The starting design is a nanobody of 116 residues, modelled against a Glu S. griseus protease inhibitor-like protein from cassava (Manihot esculenta). Every structure here is predicted, and every effect reflects a model's assessment of the interface, with no experiment to confirm it.

Target: MERRMDQEICPPGKWAWPELVGKDGKVAAAIIEKENKNVRAIVVSVNAPRDVMQLCHRVRVVVDENGKVVRTPIIG

Starting nanobody: EVQLVESGGGLVQAGGSLRLSCAASGSISSIFVMGWYRQAPGKQRVVVASIFNNGLTTYSNSVKGRFTISRDNAKNTVYLQMNSLKPEDTAVYYCWLDDDDKDLYWGQGTQVTVSS

A model of the two together, with the target as the first chain:
Amino acid sequence: MERRMDQEICPPGKWAWPELVGKDGKVAAAIIEKENKNVRAIVVSVNAPRDVMQLCHRVRVVVDENGKVVRTPIIG
Amino acid sequence: EVQLVESGGGLVQAGGSLRLSCAASGSISSIFVMGWYRQAPGKQRVVVASIFNNGLTTYSNSVKGRFTISRDNAKNTVYLQMNSLKPEDTAVYYCWLDDDDKDLYWGQGTQVTVSS
């Protein structure tokens, strides 16, 4: 009984791509979907509004104005 | 465009069961994943369960073991069998769908009320 928040339990497997920070967002998205067939990688601007819902099938690839990944892509 | 229509909500006593249905219609690409989220008044939205095109299912920690998500691929319909219902399951339940074109859709919701 140690969990305090209700949240979707994602399947095991790769869930974070720290090695993609600084890469082109479209290239990063393609790598993510190749490495985990249960996710959809979506390129979004660092300035775009984001919903707060956590989804086991989504990886948001957050990019700057040059299209470069600025945050570790993670499942959510 | 895609429309999602939820049904099966209602009022039920604690310990009871309900089965929610969500039918997708319209110009649907291949479905990647469908699922349910719920929202109680004043609470954050929480994804309850998802079912992927390969049959993989996921559940939130609070419903695992009590709820079962399933899908009828021929009808583009997803179901949520809710057993052993508790008052804390009271919420509006929304169906959602993500297709292979990365378009996300959700329905208008169906109310589930669990009385003690």
């Amino acid at each position: 009984m140690e969990r305090r928040m209700d949240q979707e339990i994602c399947p095991p497997g790769k869930w974070a791509w720290p090695e993609l920070v600084g890469k082109d967002g479209k290239v990063a998205a393609a790598i993510i979907e190749k490495e985990n067939k249960n996710v959809r990688a979506i390129v979004v601007s660092v300035n775009a509004p984001r919903d707060v819902m956590q989804l086991c099938h989504r990886v948001r690839v957050v990019v700057d104005e040059n299209g470069k990944v600025v945050r570790t892509p993670i499942i959510g | 465009e895609v429309q999602l229509v939820e049904s099966g909500g209602g009022l039920v006593q604690a310990g009871g069961s309900l089965r929610l249905s969500c039918a997708a219609s319209g110009s649907i690409s291949s479905i990647f994943v469908m699922g349910w989220y719920r929202q109680a008044p004043g609470k954050q939205r929480v994804v309850v369960a998802s079912i992927f095109n390969n049959g993989l299912t996921t559940y939130s920690n609070s419903v695992k073991g009590r709820f079962t998500i399933s899908r009828d691929n021929a009808k583009n319909t997803v179901y949520l069998q809710m057993n052993s219902l508790k008052p804390e399951d009271t919420a509006v339940y929304y169906c959602w769908l993500d297709d292979d074109d990365k378009d996300l859709y959700w329905g208008q919701g169906t109310q589930v009320t669990v009385s003690s």

Numbering runs sequentially along each chain and follows no antibody scheme. The nanobody engages the target with its framework as well as its loops. CDR2 and the adjoining framework lie along the target's N-terminal stretch, from Met5 to Pro11, while framework Tyr37, Arg45 and Val47 meet target Met53. The nanobody's Phe32, Val33, Phe52, Trp96 and Asp98 gather around target His57, and CDR3 reaches across to target Arg40 and Glu33.

Each step changes the nanobody and is compared with the running best, initially this design.

## Step 1: Thr58

T58R replaces a CDR2 threonine that hydrogen-bonds to target Glu8 and packs against both Glu8 and Pro11. The change is predicted to be severely damaging, and the model finds no reliable binding pose. Arginine might seem a natural partner for glutamate, but it is probably too long for a site that threonine fills at close range.

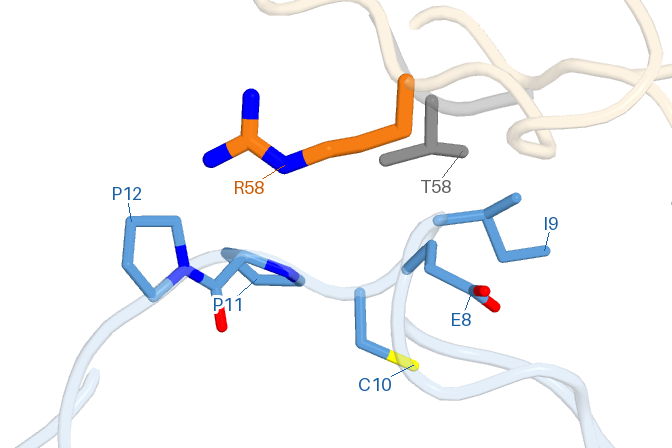
T58R beside target Glu8 and Pro11, with the old side chain in gray, the new one in orange and target residues in blue. The close-ups each come from a single predicted structure, whose polar contacts are dashed; the description keeps to bonds found in a majority of the models.

## Step 2: Asp99 and Asp101

D99E/D101Y alters two CDR3 aspartates. Asp99 hydrogen-bonds through its backbone to target Arg40, which Asp101 only grazes. The pair scores below the running best and yields no trustworthy pose. Larger side chains may disturb the loop's approach to the arginine, though either change could be responsible.

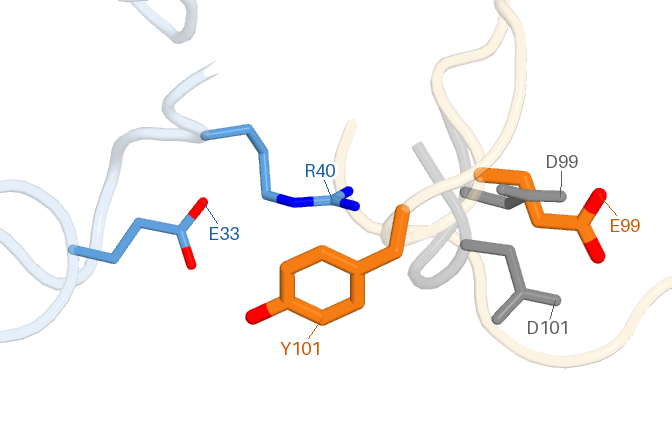
D99E/D101Y laid onto the earlier design's pose, near target Glu33 and Arg40.

## Step 3: Phe32

F32D swaps a CDR1 ring for a carboxylate. Phe32 rests against target Asn38, Val39, Arg40 and His57. The variant is predicted to bind far more weakly, and its placement is uncertain. Aspartate offers a charge to Arg40, but presumably cannot replace the broad surface that the ring covers.

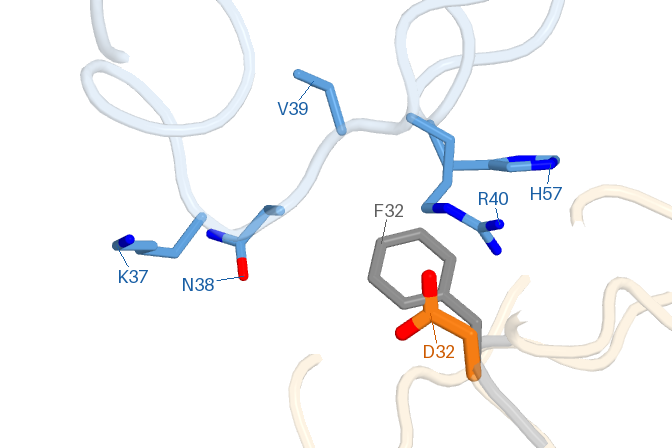
F32D laid onto the earlier design's pose, with target Asn38, Val39, Arg40 and His57.

## Step 4: Val33 and Leu56

V33A/L56A trims two hydrophobic side chains: Val33 touches target His57, and Leu56 touches target Pro11. The result underperforms badly in silico, with no dependable pose. Alanine likely leaves gaps beside these rings, but the two losses cannot be weighed separately.

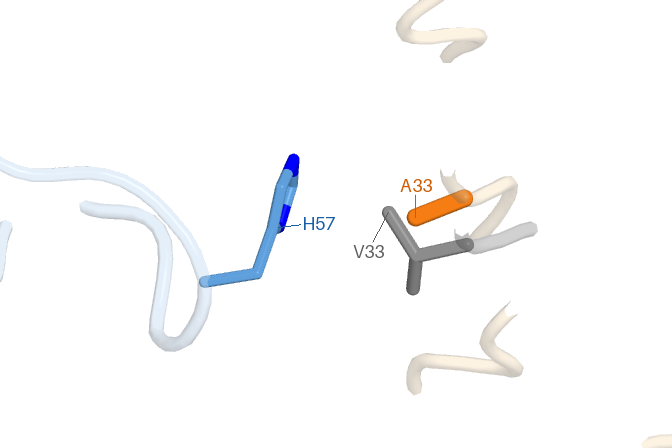
V33A beside target His57.

## Step 5: Tyr59 and Asp99

Y59F/D99T changes two residues that bond through their main chains, Tyr59 to the backbone of target Ile9 and Asp99 to target Arg40. The combination is computed to be favorable and becomes the running best.

Phe59 only brushes target Glu8 and Ile9 in this model, and Thr99 holds no consistent contact. Elsewhere, the nanobody's Trp96 and Leu104 gain packing on target Leu55, and its Lys102 on target Ile42. The framework gives up some contacts with target Asp6 and Met53. The benefit may come indirectly, from CDR3 settling differently, and cannot be assigned to either change.

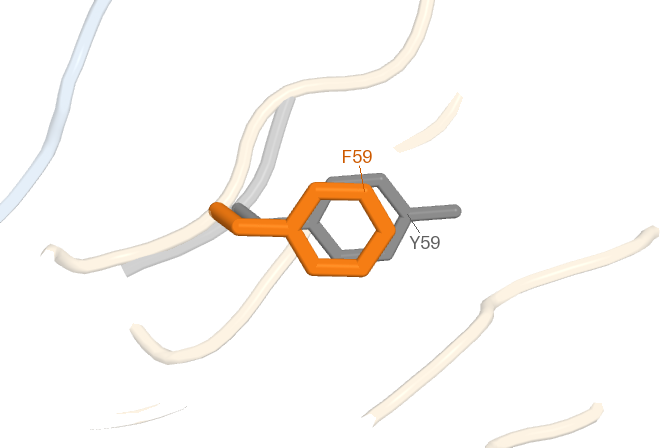
Y59F, with no target residue near enough to be drawn.

## Step 6: Phe52 and Lys102

F52Y/K102Y introduces two tyrosines. Phe52 packs against target Asn38 and His57. Lys102 forms a salt bridge with target Glu33, bonds to the backbone of Ala41 and lies against Arg40 and Ile42. This variant outperforms the running best in silico and takes its place.

Tyr52 keeps the old packing and extends it to target Pro11. Tyr102 trades the salt bridge for a hydrogen bond to target Glu33 and still lies against Arg40. Framework Arg38 and Val46 also regain target Asp6, and the nanobody's Ser50 bonds to target Glu8. Wider packing and the recovered contacts could both contribute.

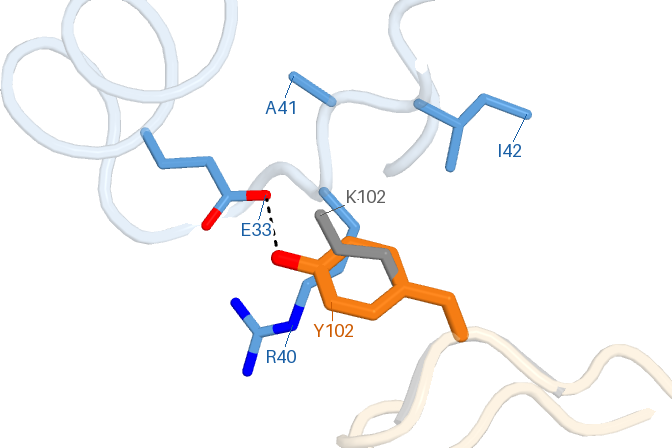
K102Y with target Glu33, Arg40, Ala41 and Ile42.

## Step 7: Tyr52 and Tyr102

Y52R/Y102K puts basic residues in place of both tyrosines, the first lying on target Pro11, Asn38 and His57 and the second bonded to target Glu33. The design is predicted to bind more tightly and is carried forward.

Arg52 hydrogen-bonds to the backbone of target Asn38 and Cys56 while packing on His57. Lys102 recovers its links to target Glu33 and Ala41, though the nanobody's Asn54 loses its bond to target Asn38. With lysine restored, this design differs from that of step 5 only at position 52, so arginine is favored over phenylalanine here. Its guanidinium probably suits the site because it can donate hydrogen bonds to backbone carbonyls, which a phenyl ring cannot.

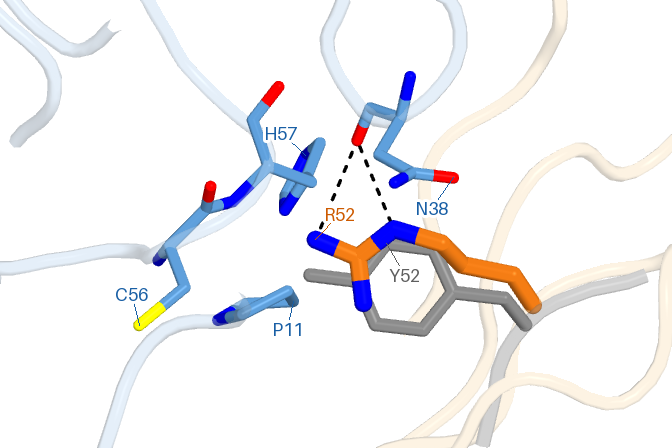
Y52R with target Pro11, Asn38, Cys56 and His57.

## Step 8: Ser50 and Asp98

S50G/D98M removes two polar side chains. Ser50 hydrogen-bonds to target Glu8, and Asp98 both bonds to and packs against target His57. The pair is computed to be strongly unfavorable, and no convincing complex emerges. Neither new side chain can be expected to reproduce the old hydrogen bond, and either loss could account for the drop.

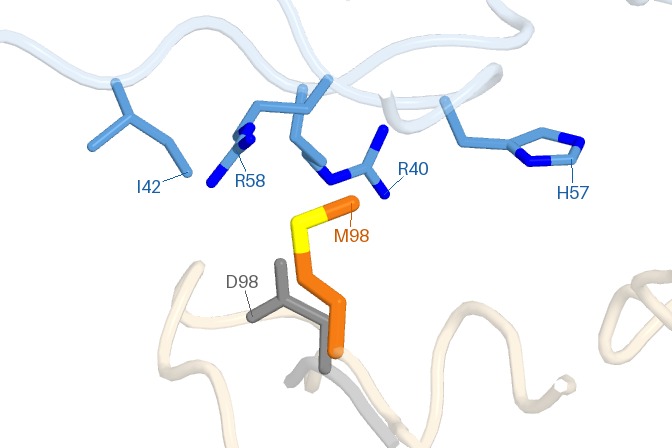
D98M near target Arg40, Ile42, His57 and Arg58.

## Step 9: Phe32

F32D returns, now on the current running best, where Phe32 still covers target Asn38, Val39, Arg40 and His57. It scores far below that design.

This time there is a pose to inspect. Asp32 does form a salt bridge with target Arg40, but the ring's other contacts are gone. The nanobody's Arg52 also loses its bond to target Cys56 and sits close to the like charge of target Arg40. A new ion pair appears to be poor compensation for the aromatic packing.

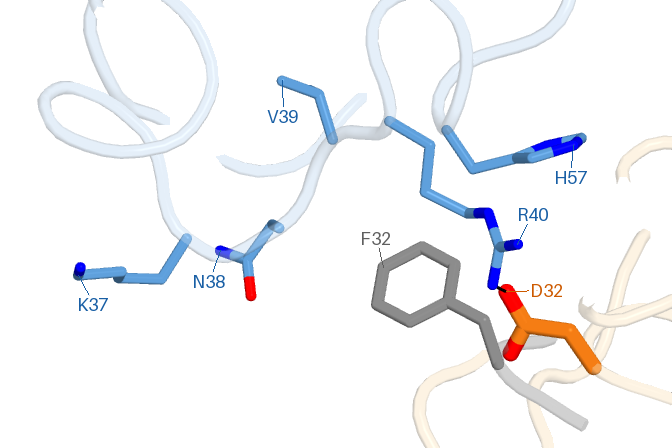
F32D among target Asn38, Val39, Arg40 and His57.

## Step 10: Arg52

R52K keeps the positive charge on a residue that bonds to the backbone of target Asn38 and Cys56 and leans on His57. Lysine is predicted to bind more weakly. It packs against target Asn38 and His57 but makes neither backbone bond, which suggests that the reach and hydrogen-bonding geometry of arginine matter more than charge alone.

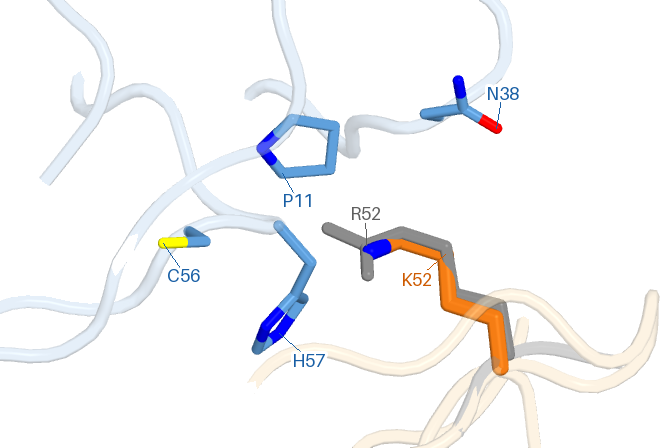
R52K with target Pro11, Asn38, Cys56 and His57.

## Step 11: Asn53 and Asn54

N53D/N54R adds charges in CDR2, where Asn53 has no lasting target contact and Asn54 just skims target Asn38. The variant underperforms in silico.

Neither new residue engages the target. Their neighbor Arg52 loses its packing on target His57 and its bonds to the backbone of Asn38 and Cys56, making a different hydrogen bond to Asn38 instead. The changes seem to act by unsettling this neighbor.

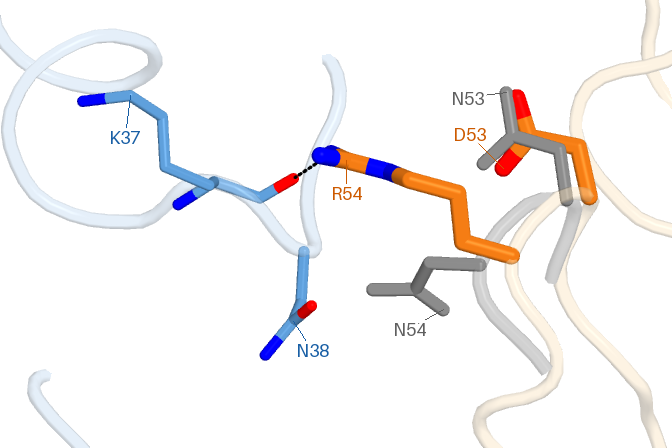
N53D/N54R near target Lys37 and Asn38.

## Step 12: Val33 and Phe59

V33L/F59H changes the valine against target His57 and the phenylalanine whose backbone, in the running best, pairs with that of target Ile9. The combination is predicted to be highly damaging, leaving the pose unresolved. Leucine branches farther from the main chain than valine and may fit poorly, or the more polar histidine may disturb CDR2.

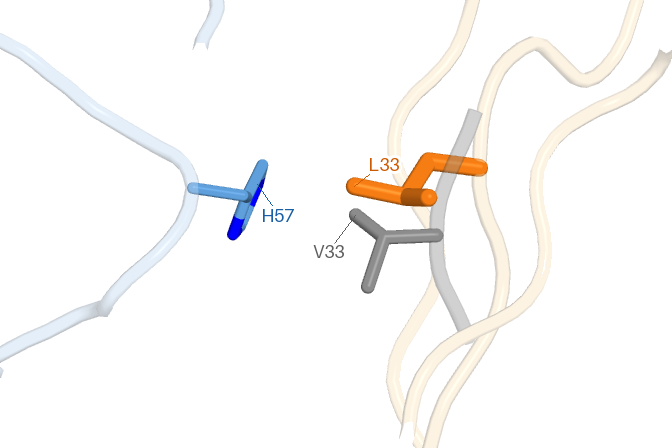
V33L beside target His57.

## Step 13: Leu56 and Asp100

L56I/D100H alters a leucine that now packs on target Pro11 and Asn38 and an aspartate that now forms a salt bridge with target Arg40. It scores below the running best.

Ile56 and His100 each keep only a glancing contact with those partners. The nanobody's Trp96 also slips off target Leu55, and its Lys102 loses packing on target Ala41 and Ile42. Despite small gains elsewhere, poorer shape matching and the missing charge pair are both plausible causes.

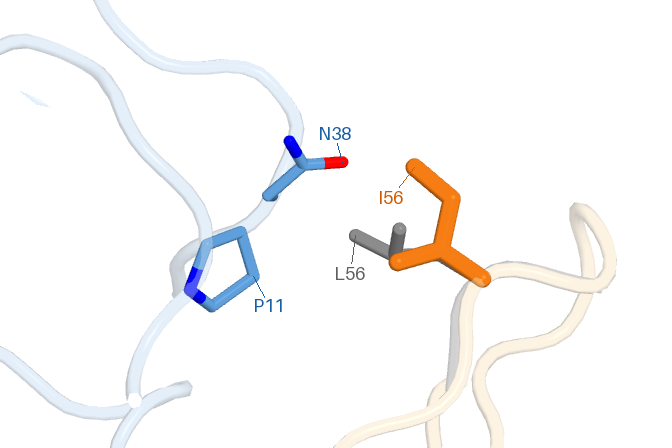
L56I beside target Pro11 and Asn38.

## Step 14: Val33

V33I adds one carbon to the side chain resting on target His57. The change is predicted to be advantageous and gives a new running best.

Ile33 packs on the same histidine, and no new contact appears. Indeed, the nanobody's Phe32 loses target Val39, and its Arg52 loses target Cys56 and His57 while keeping the bond to the Asn38 backbone. The contacts do not explain the gain. Isoleucine may simply fill the space better while preserving valine's β-branching.

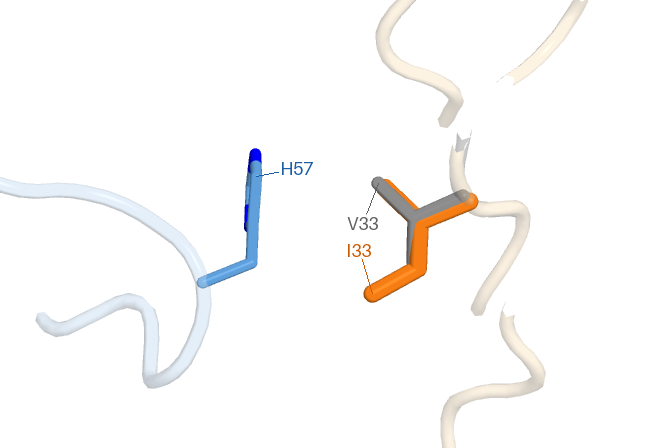
V33I beside target His57.

## Step 15: Ile33 and Phe59

I33Q/F59W puts a polar residue where isoleucine meets target His57, and a larger ring on the residue backbone-paired with target Ile9. The variant is predicted to bind much more weakly and has no well-defined pose. Glutamine may be a poor substitute for compact hydrophobic packing, although tryptophan could share the blame.

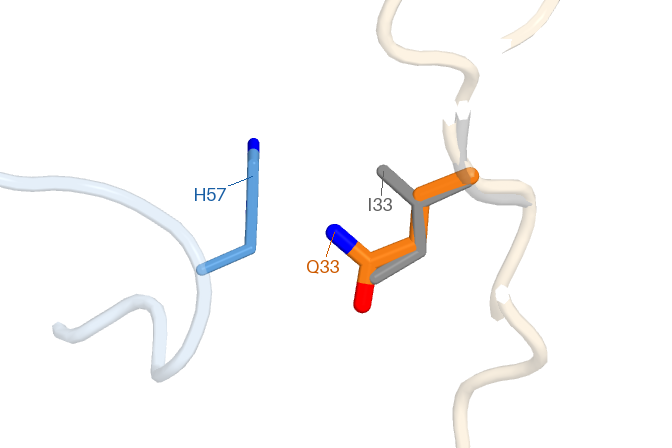
I33Q laid onto the earlier design's pose, beside target His57.

## Step 16: Phe59 and Asp98

F59W/D98E combines the same tryptophan with a longer acid at Asp98. Phe59 pairs with the target Ile9 backbone, and Asp98 bonds to and packs on target His57. The pair is computed to be unfavorable.

Both sets of contacts survive, and Glu98 adds a salt bridge to target Arg40, while the nanobody's Phe32 loses its packing on target Asn38. The contacts offer no clear explanation for the decline. Since Trp59 can sit in an intact complex, Gln33 becomes the likelier source of the larger loss in step 15.

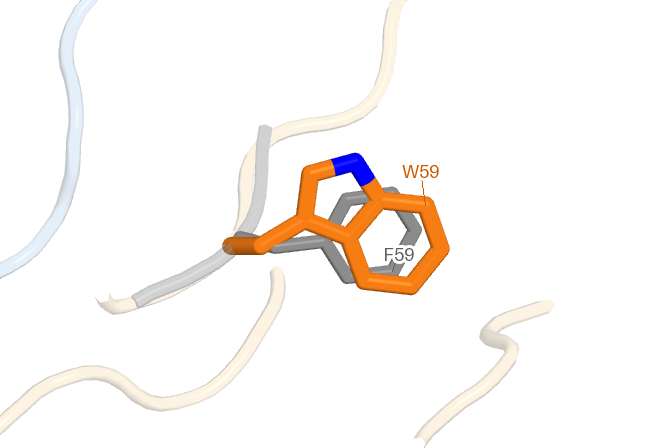
F59W, with no target residue close enough to show.

## Step 17: Leu56 and Thr58

L56V/T58Y changes two residues that contact target Pro11, with Thr58 also bonded to target Glu8. The design scores far below the running best and cannot be placed reliably. As with arginine in step 1, a large residue at 58 may crowd the target's N-terminal stretch, and the shorter valine may also fall short of the proline.

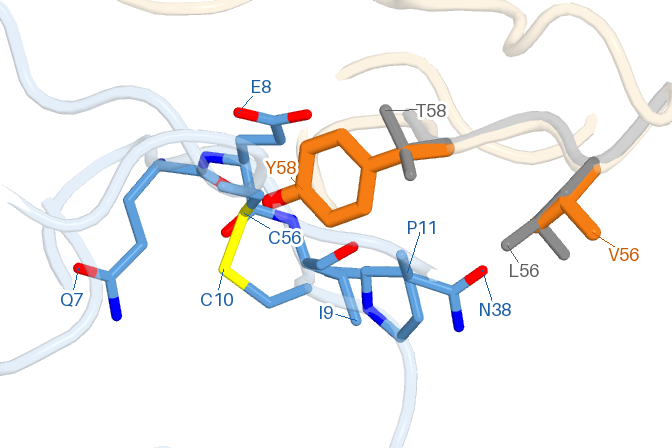
L56V/T58Y laid onto the earlier design's pose, with target Glu8, Pro11 and Asn38.

## Step 18: Arg52 and Asn54

R52K/N54F acts on either residue facing target Asn38: Arg52 packs on it and bonds to its backbone, while Asn54 hardly reaches it. The variant underperforms heavily in silico, without a credible pose. Lysine alone was unfavorable in step 10, and a bulky ring nearby may compound that loss, though the background now differs too.

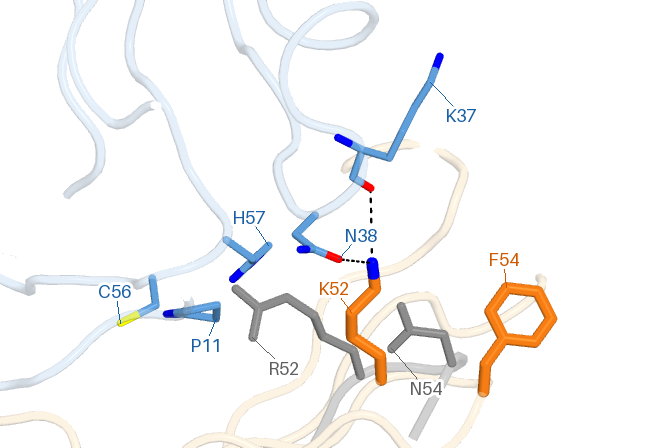
R52K/N54F near target Lys37, Asn38, Cys56 and His57.

## Step 19: Arg52 and Phe59

R52F/F59Y restores two starting residues. Arg52 currently bonds to the backbone of target Asn38, and Phe59 to that of target Ile9. The reversion is predicted to be strongly damaging.

Phe52 packs on target Pro11, Asn38 and His57 but cannot supply arginine's bond, and Tyr59 only grazes target Gln7 and Glu8. Framework contacts with target Asp6 and Met53 are lost as well. Both residues sat in a defined complex at the start, so the cost probably reflects forfeited gains and a looser fit in this background, with neither change isolated.

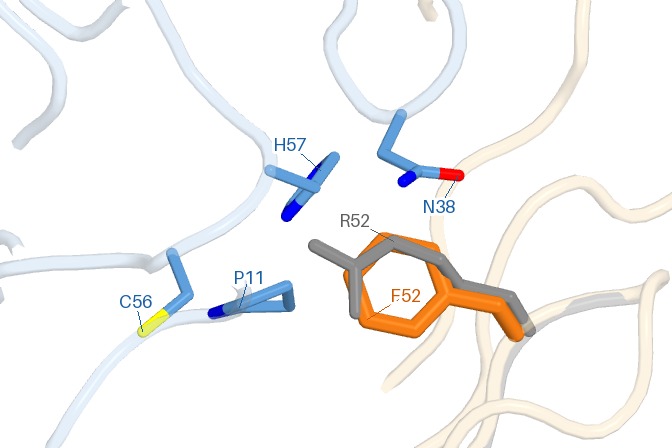
R52F with target Pro11, Asn38, Cys56 and His57.

## What the target wants

The best design overall is that of step 14, carrying V33I/F52R/Y59F/D99T. It scores far above the start, and its interface is predicted with confidence.

Final nanobody: EVQLVESGGGLVQAGGSLRLSCAASGSISSIFIMGWYRQAPGKQRVVVASIRNNGLTTFSNSVKGRFTISRDNAKNTVYLQMNSLKPEDTAVYYCWLDTDDKDLYWGQGTQVTVSS

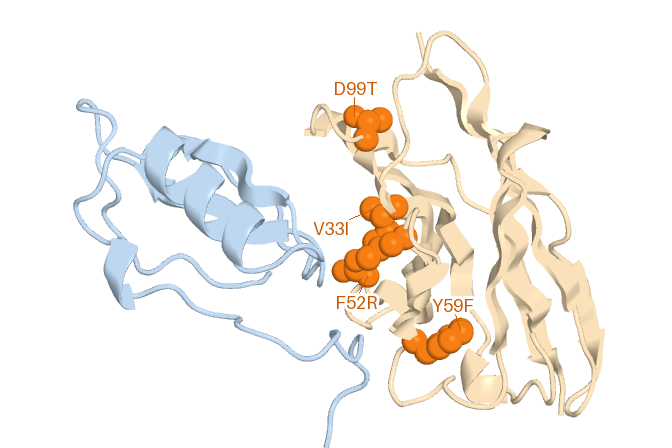
The whole final complex, with the target in pale blue, the nanobody in pale orange and the side chains that differ from the start as orange spheres.

Around target His57, Asn38 and Arg40, the predictions favor an aromatic Phe32, a β-branched Ile33 and an Arg52 able to bond to the target backbone. These preferences have the most direct support. The nanobody's Trp96 and short, acidic Asp98 complete the contacts with the histidine.

Along the target's N-terminal stretch, they favor keeping the small hydroxyl residues Ser50 and Thr58 against Glu8, and Leu56 against Pro11. The nanobody's Phe59 and Asn61 pair with the target backbone there. Framework contacts with target Asp6 and Met53 are also part of the interface, though those framework positions were never varied. In CDR3, Asp100 complements target Arg40 and Lys102 complements target Glu33, although tyrosine at 102 also appeared in an improved design. Thr99 and Phe59 are supported only as a pair.

The predictions argue against bulk at nanobody position 58, lysine at 52 and, less certainly, replacing Leu56 or adding charges at 53 and 54. They also caution against giving up close packing for an ion pair: both Asp32 and Glu98 reach target Arg40, yet both designs are predicted to bind more weakly.